Scientist: The target is a DUF2283 domain-containing protein from Cyanophyceae: MNSIKYDPETDAAYLRIQDGNYIESEEISDGVILDYDENDNVIAVEFLGVSTLSPSHWQKLQSQLPAIAYGQLQAFFANPIHA

The starting binder is a nanobody: QVQLVESGGGLVQAEGSLRLSCLVSGDVPYILNVGWYRQAPGKQREFVARIPILGIITYADSVRGRFTISKDNSKKTLYLQMGSLQPEDTAVYYCRLLYKRTYWGQGTQVTVSS

Structure prediction before any mutation:
């Protein structure tokens, strides 16, 4: 089970996808950052401005994340209680 | 224009300490995804430490327990406190900012003598 954190003050979010030794990040679109290990596995996703993500940002995420992690993001943002 | 300027490097004895600073200037509202990397002569640049936007600070195994990364958003400054320094820590240390793209500083030399 992956963990997700959200800070409403900065509108920032963090989803841990899997264990791994962080080595670098790539901002794939404004406010959407993938974190990689040394084998190019995505180990986490970082967001700034997550409440304003456009449909094109969500489409890019869907193509770059495991289906389970993408589903967790969608479920989390459908539930405002833990924002 | 975004610029990163490192400082605080120098020559230090083994087991000594140094504190590096990285000042971020330019049109950047937050220093949220920042880190330190280093490059020894003839080697590839390697990861040292980073602060993600939200989440747990990460260190390379070789520096865990000896180095501490921190930041001050009001001063737009990133820090690396280096303790228990060894000759193998000798390298040029670079700060990195990820904001719409990757920005690197020019580097500061750290030399640890035995």
């Amino acid at each position: 089970m992956n963990s997700i954190k959200y800070d409403p003050e900065t509108d920032a979010a963090y989803l841990r996808i899997q264990d791994g030794n962080y080595i670098e990040s790539e901002e794939i679109s404004d406010g959407v950052i993938l974190d990689y290990d040394e084998n190019d596995n995505v180990i986490a996703v970082e967001f700034l401005g997550v409440s304003t993500l456009s449909p094109s940002h969500w489409q890019k995420l869907q193509s770059q994340l495991p289906a389970i992690a993408y589903g967790q993001l969608q479920a989390f943002f459908a539930n405002p209680i833990h924002a | 224009q975004v610029q990163l300027v490192e400082s605080g490097g120098g020559l230090v004895q083994a087991e000594g300490s140094l504190r590096l600073s990285c000042l971020v200037s330019g049109d950047v509202p937050y220093i949220l995804n920042v880190g330190w990397y280093r490059q020894a002569p003839g080697k590839q640049r390697e990861f040292v430490a980073r602060i993600p936007i939200l989440g747990i600070i990460t260190y390379a195994d070789s520096v865990r327990g000896r180095f501490t990364i921190s930041k001050d958003n009001s001063k737009k400054t990133l820090y690396l406190q280096m303790g228990s320094l060894q000759p193998e820590d000798t390298a040029v240390y670079y700060c990195r900012l990820l904001y719409k793209r990757t920005y690197w500083g020019q580097g500061t030399q750290v030399t640890v003598s035995s």

How does it sit?

Colleague: Every structure and binding outcome here is computed, not measured. The nanobody lies against the target's strands. Its CDR2 puts L54 on a patch around target A12 and Y14, while R50 forms salt bridges with target D35 and E46. Framework Y37 and F47 meet target I23, and CDR3 reaches target S25 and E27.

Scientist: Binder I56 has no steady contact, and T58 grazes target Y22. What's the verdict on I56V/T58D?

Colleague: Favourable: predicted binding improves. D58 now packs against target Y22, which may help, though the swaps aren't separated. This mutant becomes the reference, the best so far, on which further swaps build.

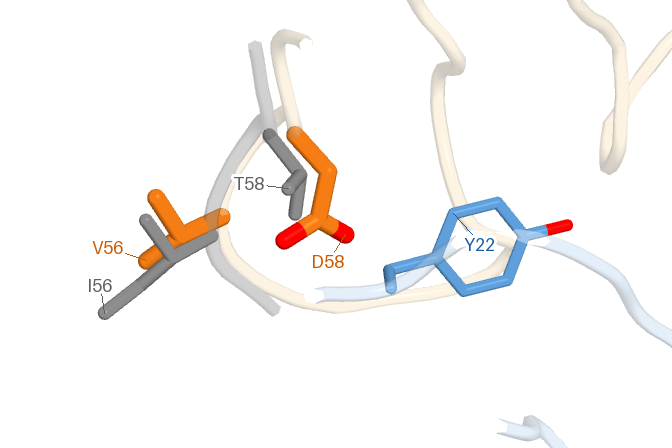
T58D/I56V near target Y22, with old side chains gray, new ones orange and target residues blue. Here and below, any dashes link polar atoms that lie close in one sampled model; a bond that most other predictions lack is treated as absent in the text.

Scientist: Binder N33 hydrogen-bonds to target E46, the backbones of I53 and K100 bond to target E46 and E27, and Y30 is free. Is binding worse or better with Y30R/N33R/I53E/K100R?

Colleague: Far worse, as modelled, with no reliable pose. Glutamate at 53 may be repelled by target E46, but any of the four could contribute.

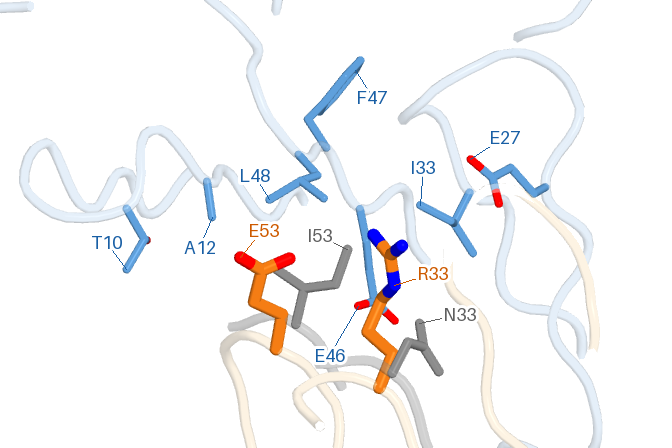
I53E/N33R beside target I33, E46 and L48.

Scientist: Binder I53 also rests on target I33 and L48, while I31 makes no lasting contact. Does I31M/I53V reduce binding?

Colleague: No, predicted binding holds, and the reference stays. V53 keeps the backbone bond and still reaches target L48, so a smaller hydrophobic residue seems adequate.

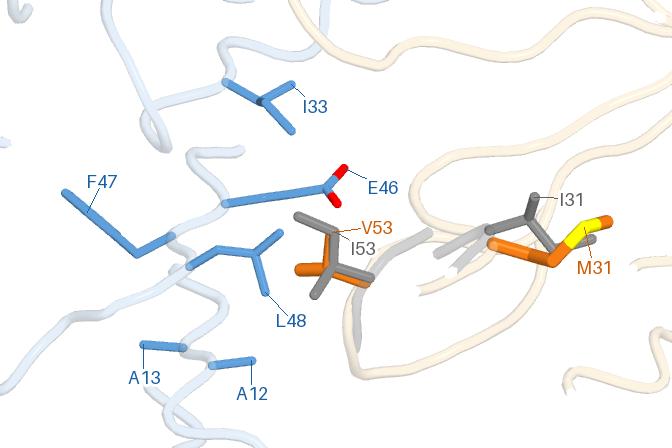
I53V/I31M with target I33, E46 and L48.

Scientist: Binder N33 and L98 both touch target I33, and L98 also meets target S25. What's the verdict on N33I/L98K?

Colleague: Unfavourable, with much weaker predicted binding. The isoleucine meets target L48 and the lysine target E27, while hydrogen bonds to target E46 and Y22 vanish. Isoleucine cannot replace asparagine's hydrogen bonding, and lysine may suit leucine's site poorly.

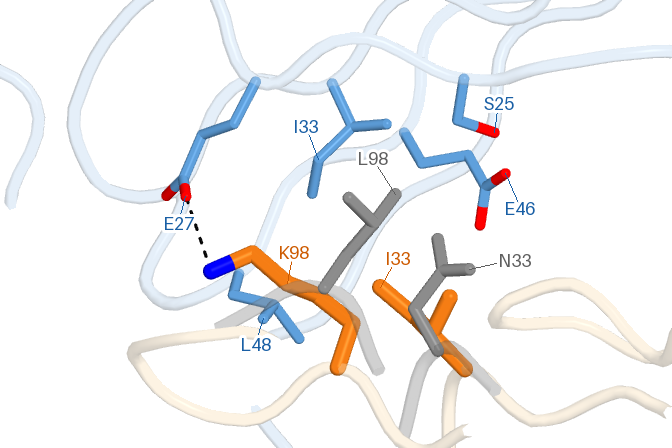
L98K/N33I among target S25, E27, I33, E46 and L48.

Scientist: Binder R50 holds its salt bridges, R96 hydrogen-bonds to target Y22, L32 touches target L48, and Y30 is free. Is binding worse or better with Y30W/L32I/R50Y/R96S?

Colleague: Neither; the prediction is about unchanged. Y50 still lies against target Y22, but those other contacts go. New ones, including a bond from binder N33 to target S25, may compensate.

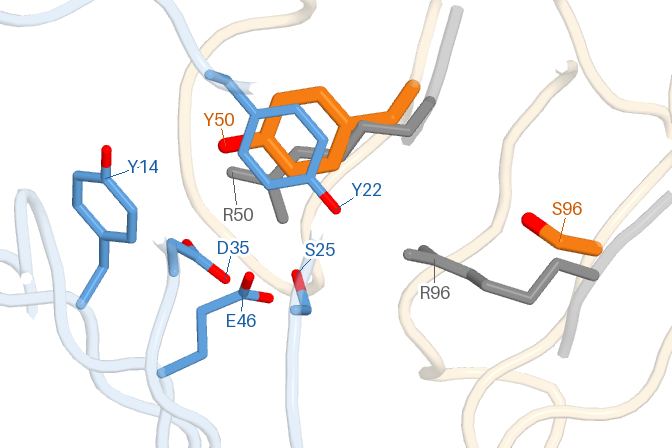
R50Y/R96S near target Y22, D35 and E46.

Scientist: Binder L54 covers target K5 to D7 and A12 to Y14, with L32, R50 and K100 placed as before. Does L32I/R50E/L54M/K100R reduce binding?

Colleague: Yes, predicted binding drops sharply, and no convincing pose emerges. R50E is a plausible cause, putting an acid beside target D35 and E46, where neutral tyrosine is tolerated.

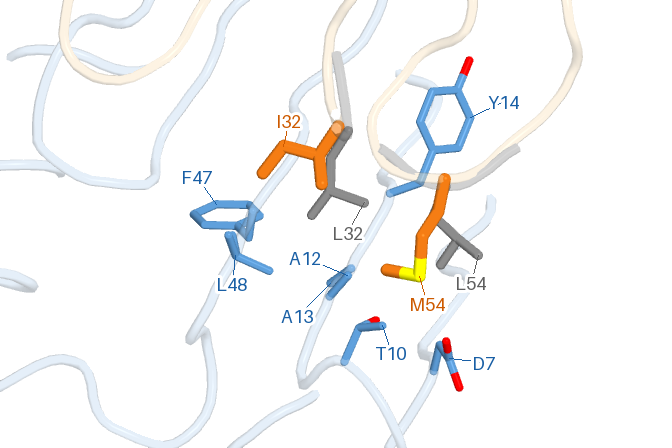
L54M/L32I overlaid on the reference pose, near target A12, Y14 and L48.

Scientist: With binder L54 on that patch and D58 against target Y22, what's the verdict on L54Y/D58L?

Colleague: Unfavourable: expected binding is far weaker, and the placement is uncertain. Tyrosine may be too bulky for the patch, though losing the aspartate could matter too.

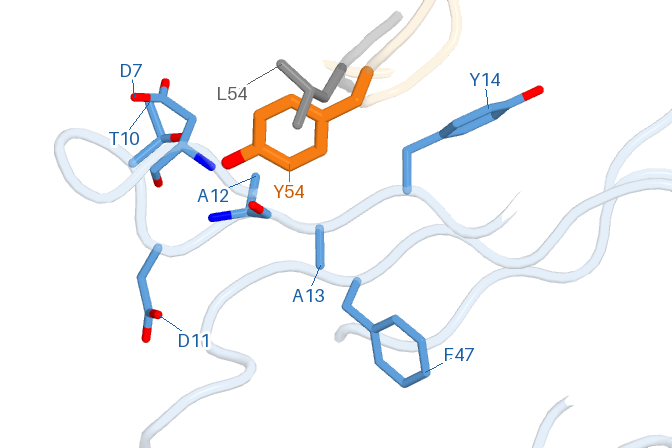
L54Y overlaid on the reference pose, near target D7, A12 and Y14.

Scientist: Binder K100 bonds through its backbone to target E27, which R101 only brushes. Is binding worse or better with K100R/R101G?

Colleague: Better in the prediction, making this the new reference. R100 forms a salt bridge with target D30 and, like binder Y99, packs against target L48. G101 takes over the backbone bond. Glycine's flexibility may let the loop settle where arginine can reach the acid.

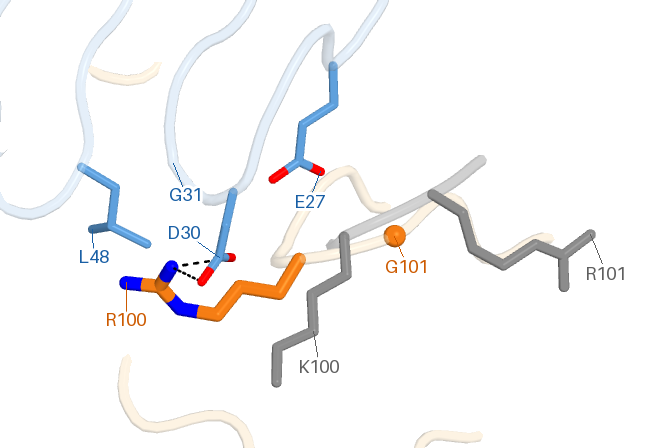
K100R/R101G beside target E27, D30 and L48.

Scientist: Binder I53 now touches target A12, E46 and L48, sharing the last with Y99. Does I53R/Y99K reduce binding?

Colleague: Yes, greatly, by the prediction, which finds no dependable pose. Both swaps put charge where hydrophobic side chains meet target L48, which may spoil the packing.

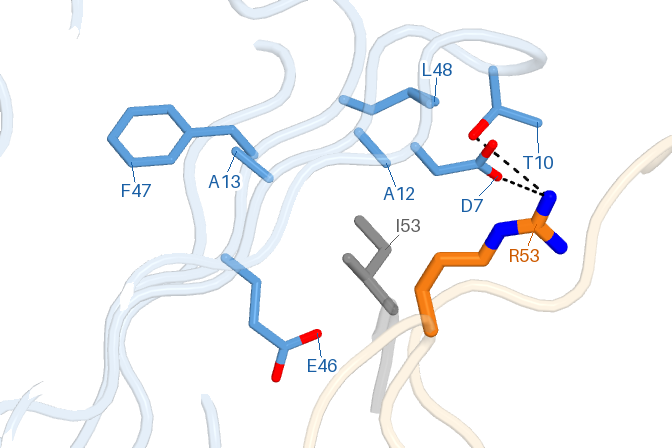
I53R among target A12, E46 and L48.

Scientist: Binder P52 rests on target Y14, and Y99 on target L48. What's the verdict on P52T/Y99R?

Colleague: Neutral. Modelled binding is about the same. R99 pairs with target E27 and D30, and T52 meets target E46, but binder I53 loses its hold on target E46 and L48. Gains and losses may cancel.

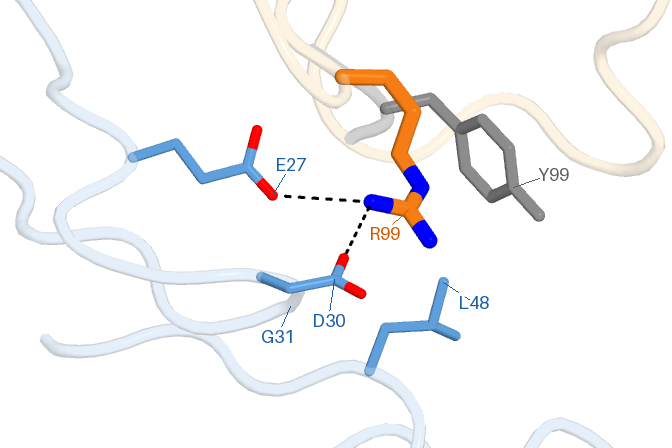
Y99R near target E27, D30 and L48.

Scientist: Binder L32 touches target T10, and G55 skims target K5 and Y14. Is binding worse or better when they change along with that pair, in L32P/P52T/G55D/Y99R?

Colleague: Better, as computed, and all four enter the reference. R99 makes both salt bridges and also packs against target L48, while binder V56 gains target Y14. Neither P32 nor D55 has a steady contact, so their contribution may be indirect, through loop shape.

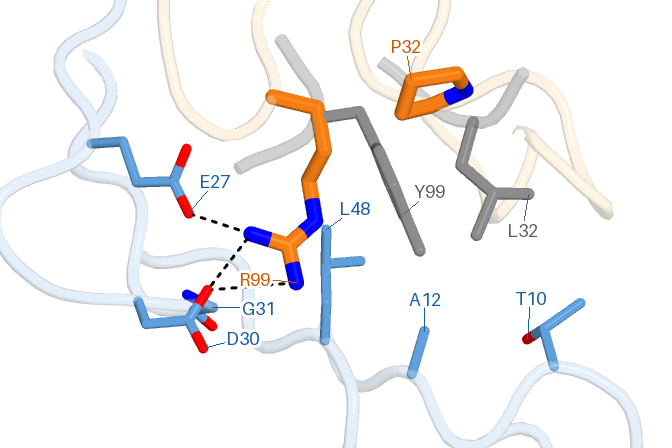
Y99R/L32P with target T10, E27, D30 and L48.

Scientist: Binder L54 still covers its patch, D58 and R96 engage target Y22, and R99 bridges the two acids. Does L54H/D58R/R96G/R99T reduce binding?

Colleague: Yes, predicted binding falls steeply, with no trustworthy pose. Threonine cannot make those salt bridges, and histidine may fit leucine's patch badly, but the effects can't be separated.

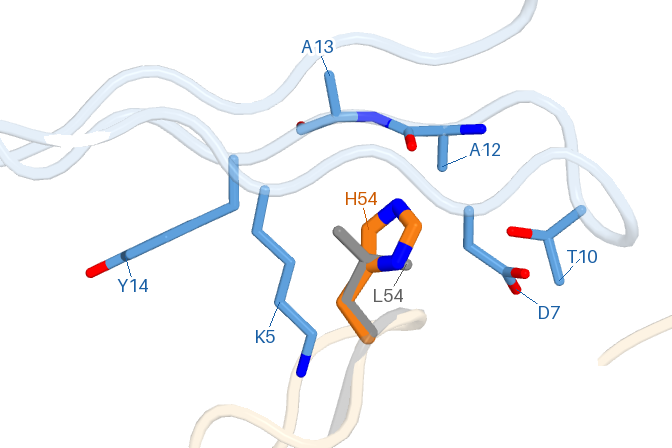
L54H overlaid on the reference pose, near target K5, A12 and Y14.

Scientist: Binder L98 lies on target S25 and E26, next to R99 and its salt bridges. What's the verdict on L98N/R99K?

Colleague: Unfavourable, with weaker modelled binding. N98 only grazes target S25 and I33, and K99 hardly reaches target E27. Positive charge alone seems not to secure the bridges, though losing leucine's packing may also loosen the loop.

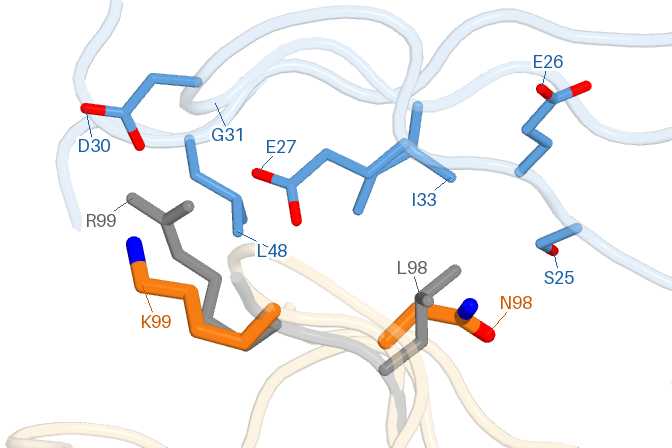
L98N/R99K beside target S25, E26, E27 and D30.

Scientist: Besides those L98 and R99 contacts, binder N33 bonds to target S25 and E46, and R100 to target E27 and D30. Is binding worse or better with N33K/L98T/R99H/R100Q?

Colleague: Much worse, by the prediction. K33 gains salt bridges to target D35 and E46, but the three CDR3 positions nearly let go, and binder Y37 loses its bond to target I23. One well-connected lysine apparently cannot make up for that.

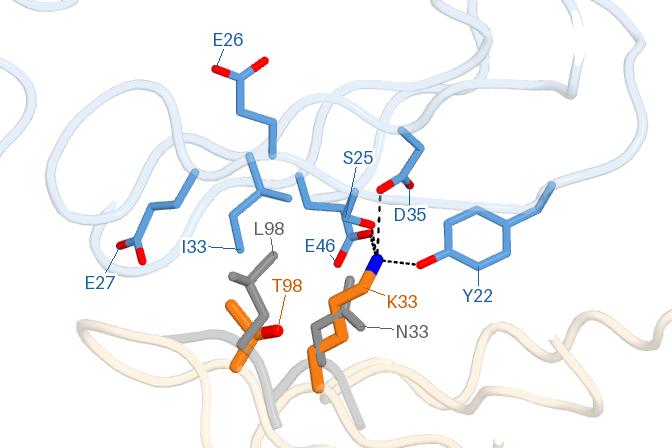
N33K/L98T among target S25, E27, D35 and E46.

Scientist: Binder R50 and R96 both meet target Y22, while L54 and L98 pack as before. Does R50H/L54K/R96I/L98E reduce binding?

Colleague: Yes, computed binding is far weaker, and the pose is unresolved. Charging both leucine positions may disrupt packing, especially with glutamate approaching target E26, and R50's salt bridges would probably go too.

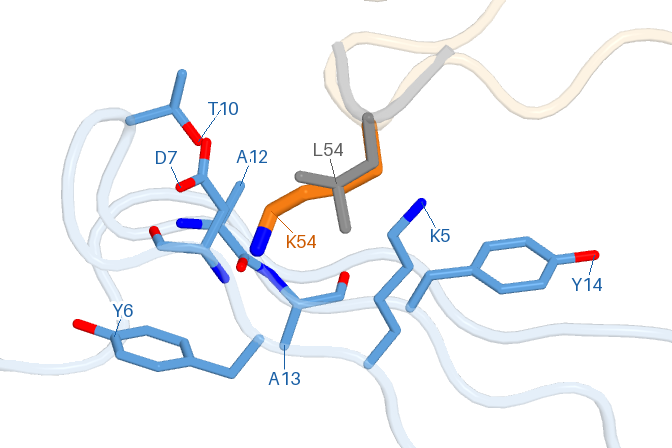
L54K overlaid on the reference pose, near target K5, D7 and Y14.

Scientist: Binder I53 now sits on target T10, A12 and L48, and I31 remains free. What's the verdict on I31L/I53A?

Colleague: Neutral, with predicted binding essentially level. A53 only brushes target A12 and L48, while binder N33 adds packing on target E46. Bulk at 53 seems dispensable here.

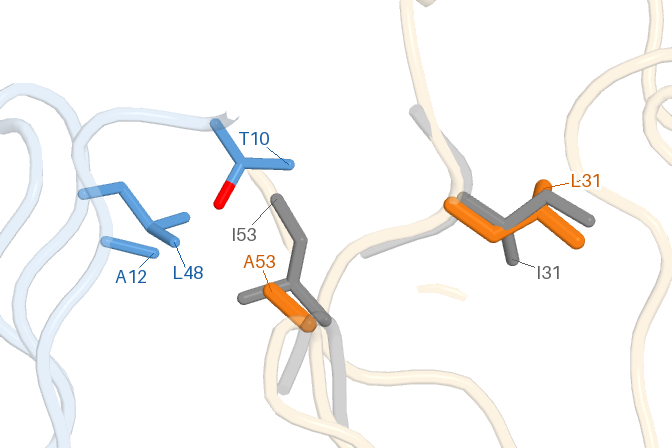
I53A/I31L near target T10, A12 and L48.

Scientist: Binder T52 leans on target E46, and I53 keeps those three partners. Is binding worse or better with T52V/I53A?

Colleague: Far worse, as modelled. V52 still meets target E46, but binder N33 and L98 lose target S25, and L98 also leaves target E26. Since I53A is tolerated alongside I31L, suspicion falls on T52V. Valine is similar in shape to threonine but lacks its hydroxyl, which may matter beside an acid.

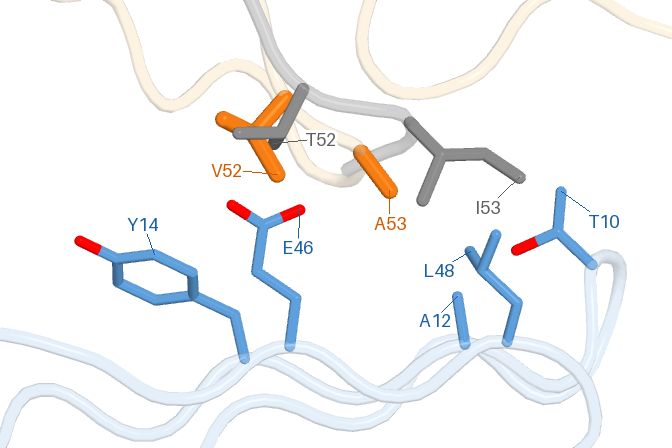
I53A/T52V with target A12, Y14, E46 and L48.

Scientist: Binder L54 spans target K5, D7 and A12 to Y14, and G101 now just skims target E27. Does L54V/G101V reduce binding?

Colleague: No, expected binding holds. V54 packs against target K5 and A12 and adds a backbone hydrogen bond to that lysine, perhaps offsetting its shorter reach. V101 makes no steady contact.

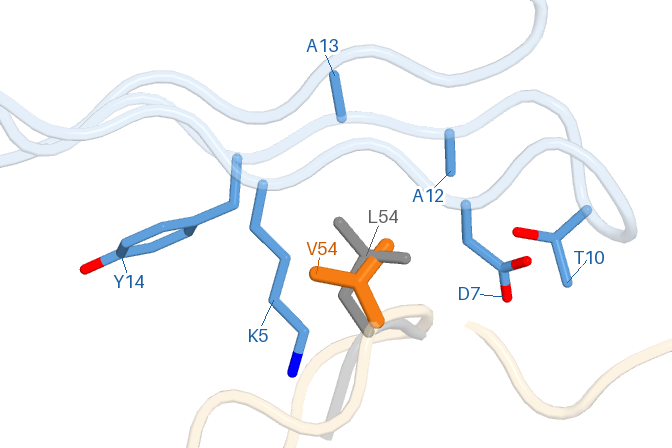
L54V beside target K5, A12 and Y14.

Scientist: With binder T52 on target E46 and D58 on target Y22, what's the verdict on T52H/D58L?

Colleague: Unfavourable, with far weaker predicted binding. Both contacts persist, but H52 also meets target Y14, which binder L54 loses. The ring may crowd CDR2, although D58L could share the blame.

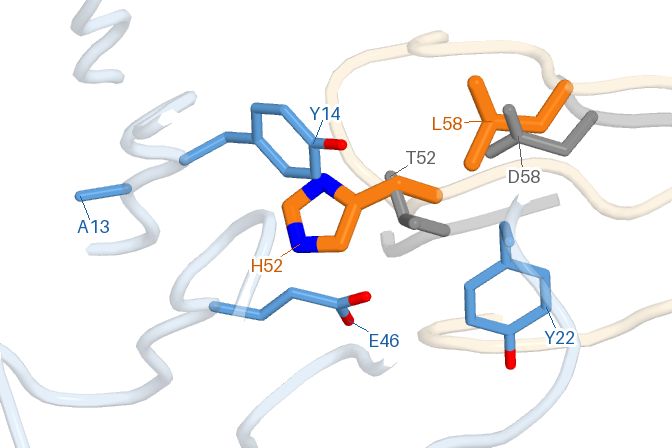
T52H/D58L near target Y14, Y22 and E46.

Scientist: Which design comes out best overall?

Colleague: The one carrying L32P/P52T/G55D/I56V/T58D/Y99R/K100R/R101G. It is predicted to bind far better than the start, with a moderately confident interface. Its sequence is: QVQLVESGGGLVQAEGSLRLSCLVSGDVPYIPNVGWYRQAPGKQREFVARITILDVIDYADSVRGRFTISKDNSKKTLYLQMGSLQPEDTAVYYCRLLRRGTYWGQGTQVTVSS

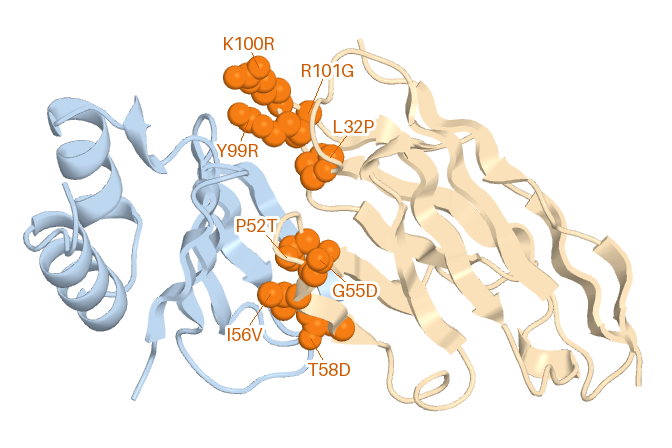
The whole final complex, with the target pale blue, the binder pale orange and side chains that differ from the start as orange spheres.

Scientist: So what does this target want from a binder?

Colleague: The predictions favour arginines at binder 99 and 100, facing target E27 and D30, with leucine at 98 packing alongside. They favour leucine or valine at 54 on the patch around target A12, and small polar residues, binder N33 and T52, beside target E46. Binder F47 and D58 pack against target Y22. Position 53 can take smaller hydrophobic residues, and R50 and R96 are replaceable in at least one combination.

The warnings come from combined swaps, so they are inferences. In the binder, the predictions argue against charge at 53, an acid at 50, longer or ring-bearing side chains at 54, polar or charged residues at 98, valine or histidine at 52, and giving up N33 or D58.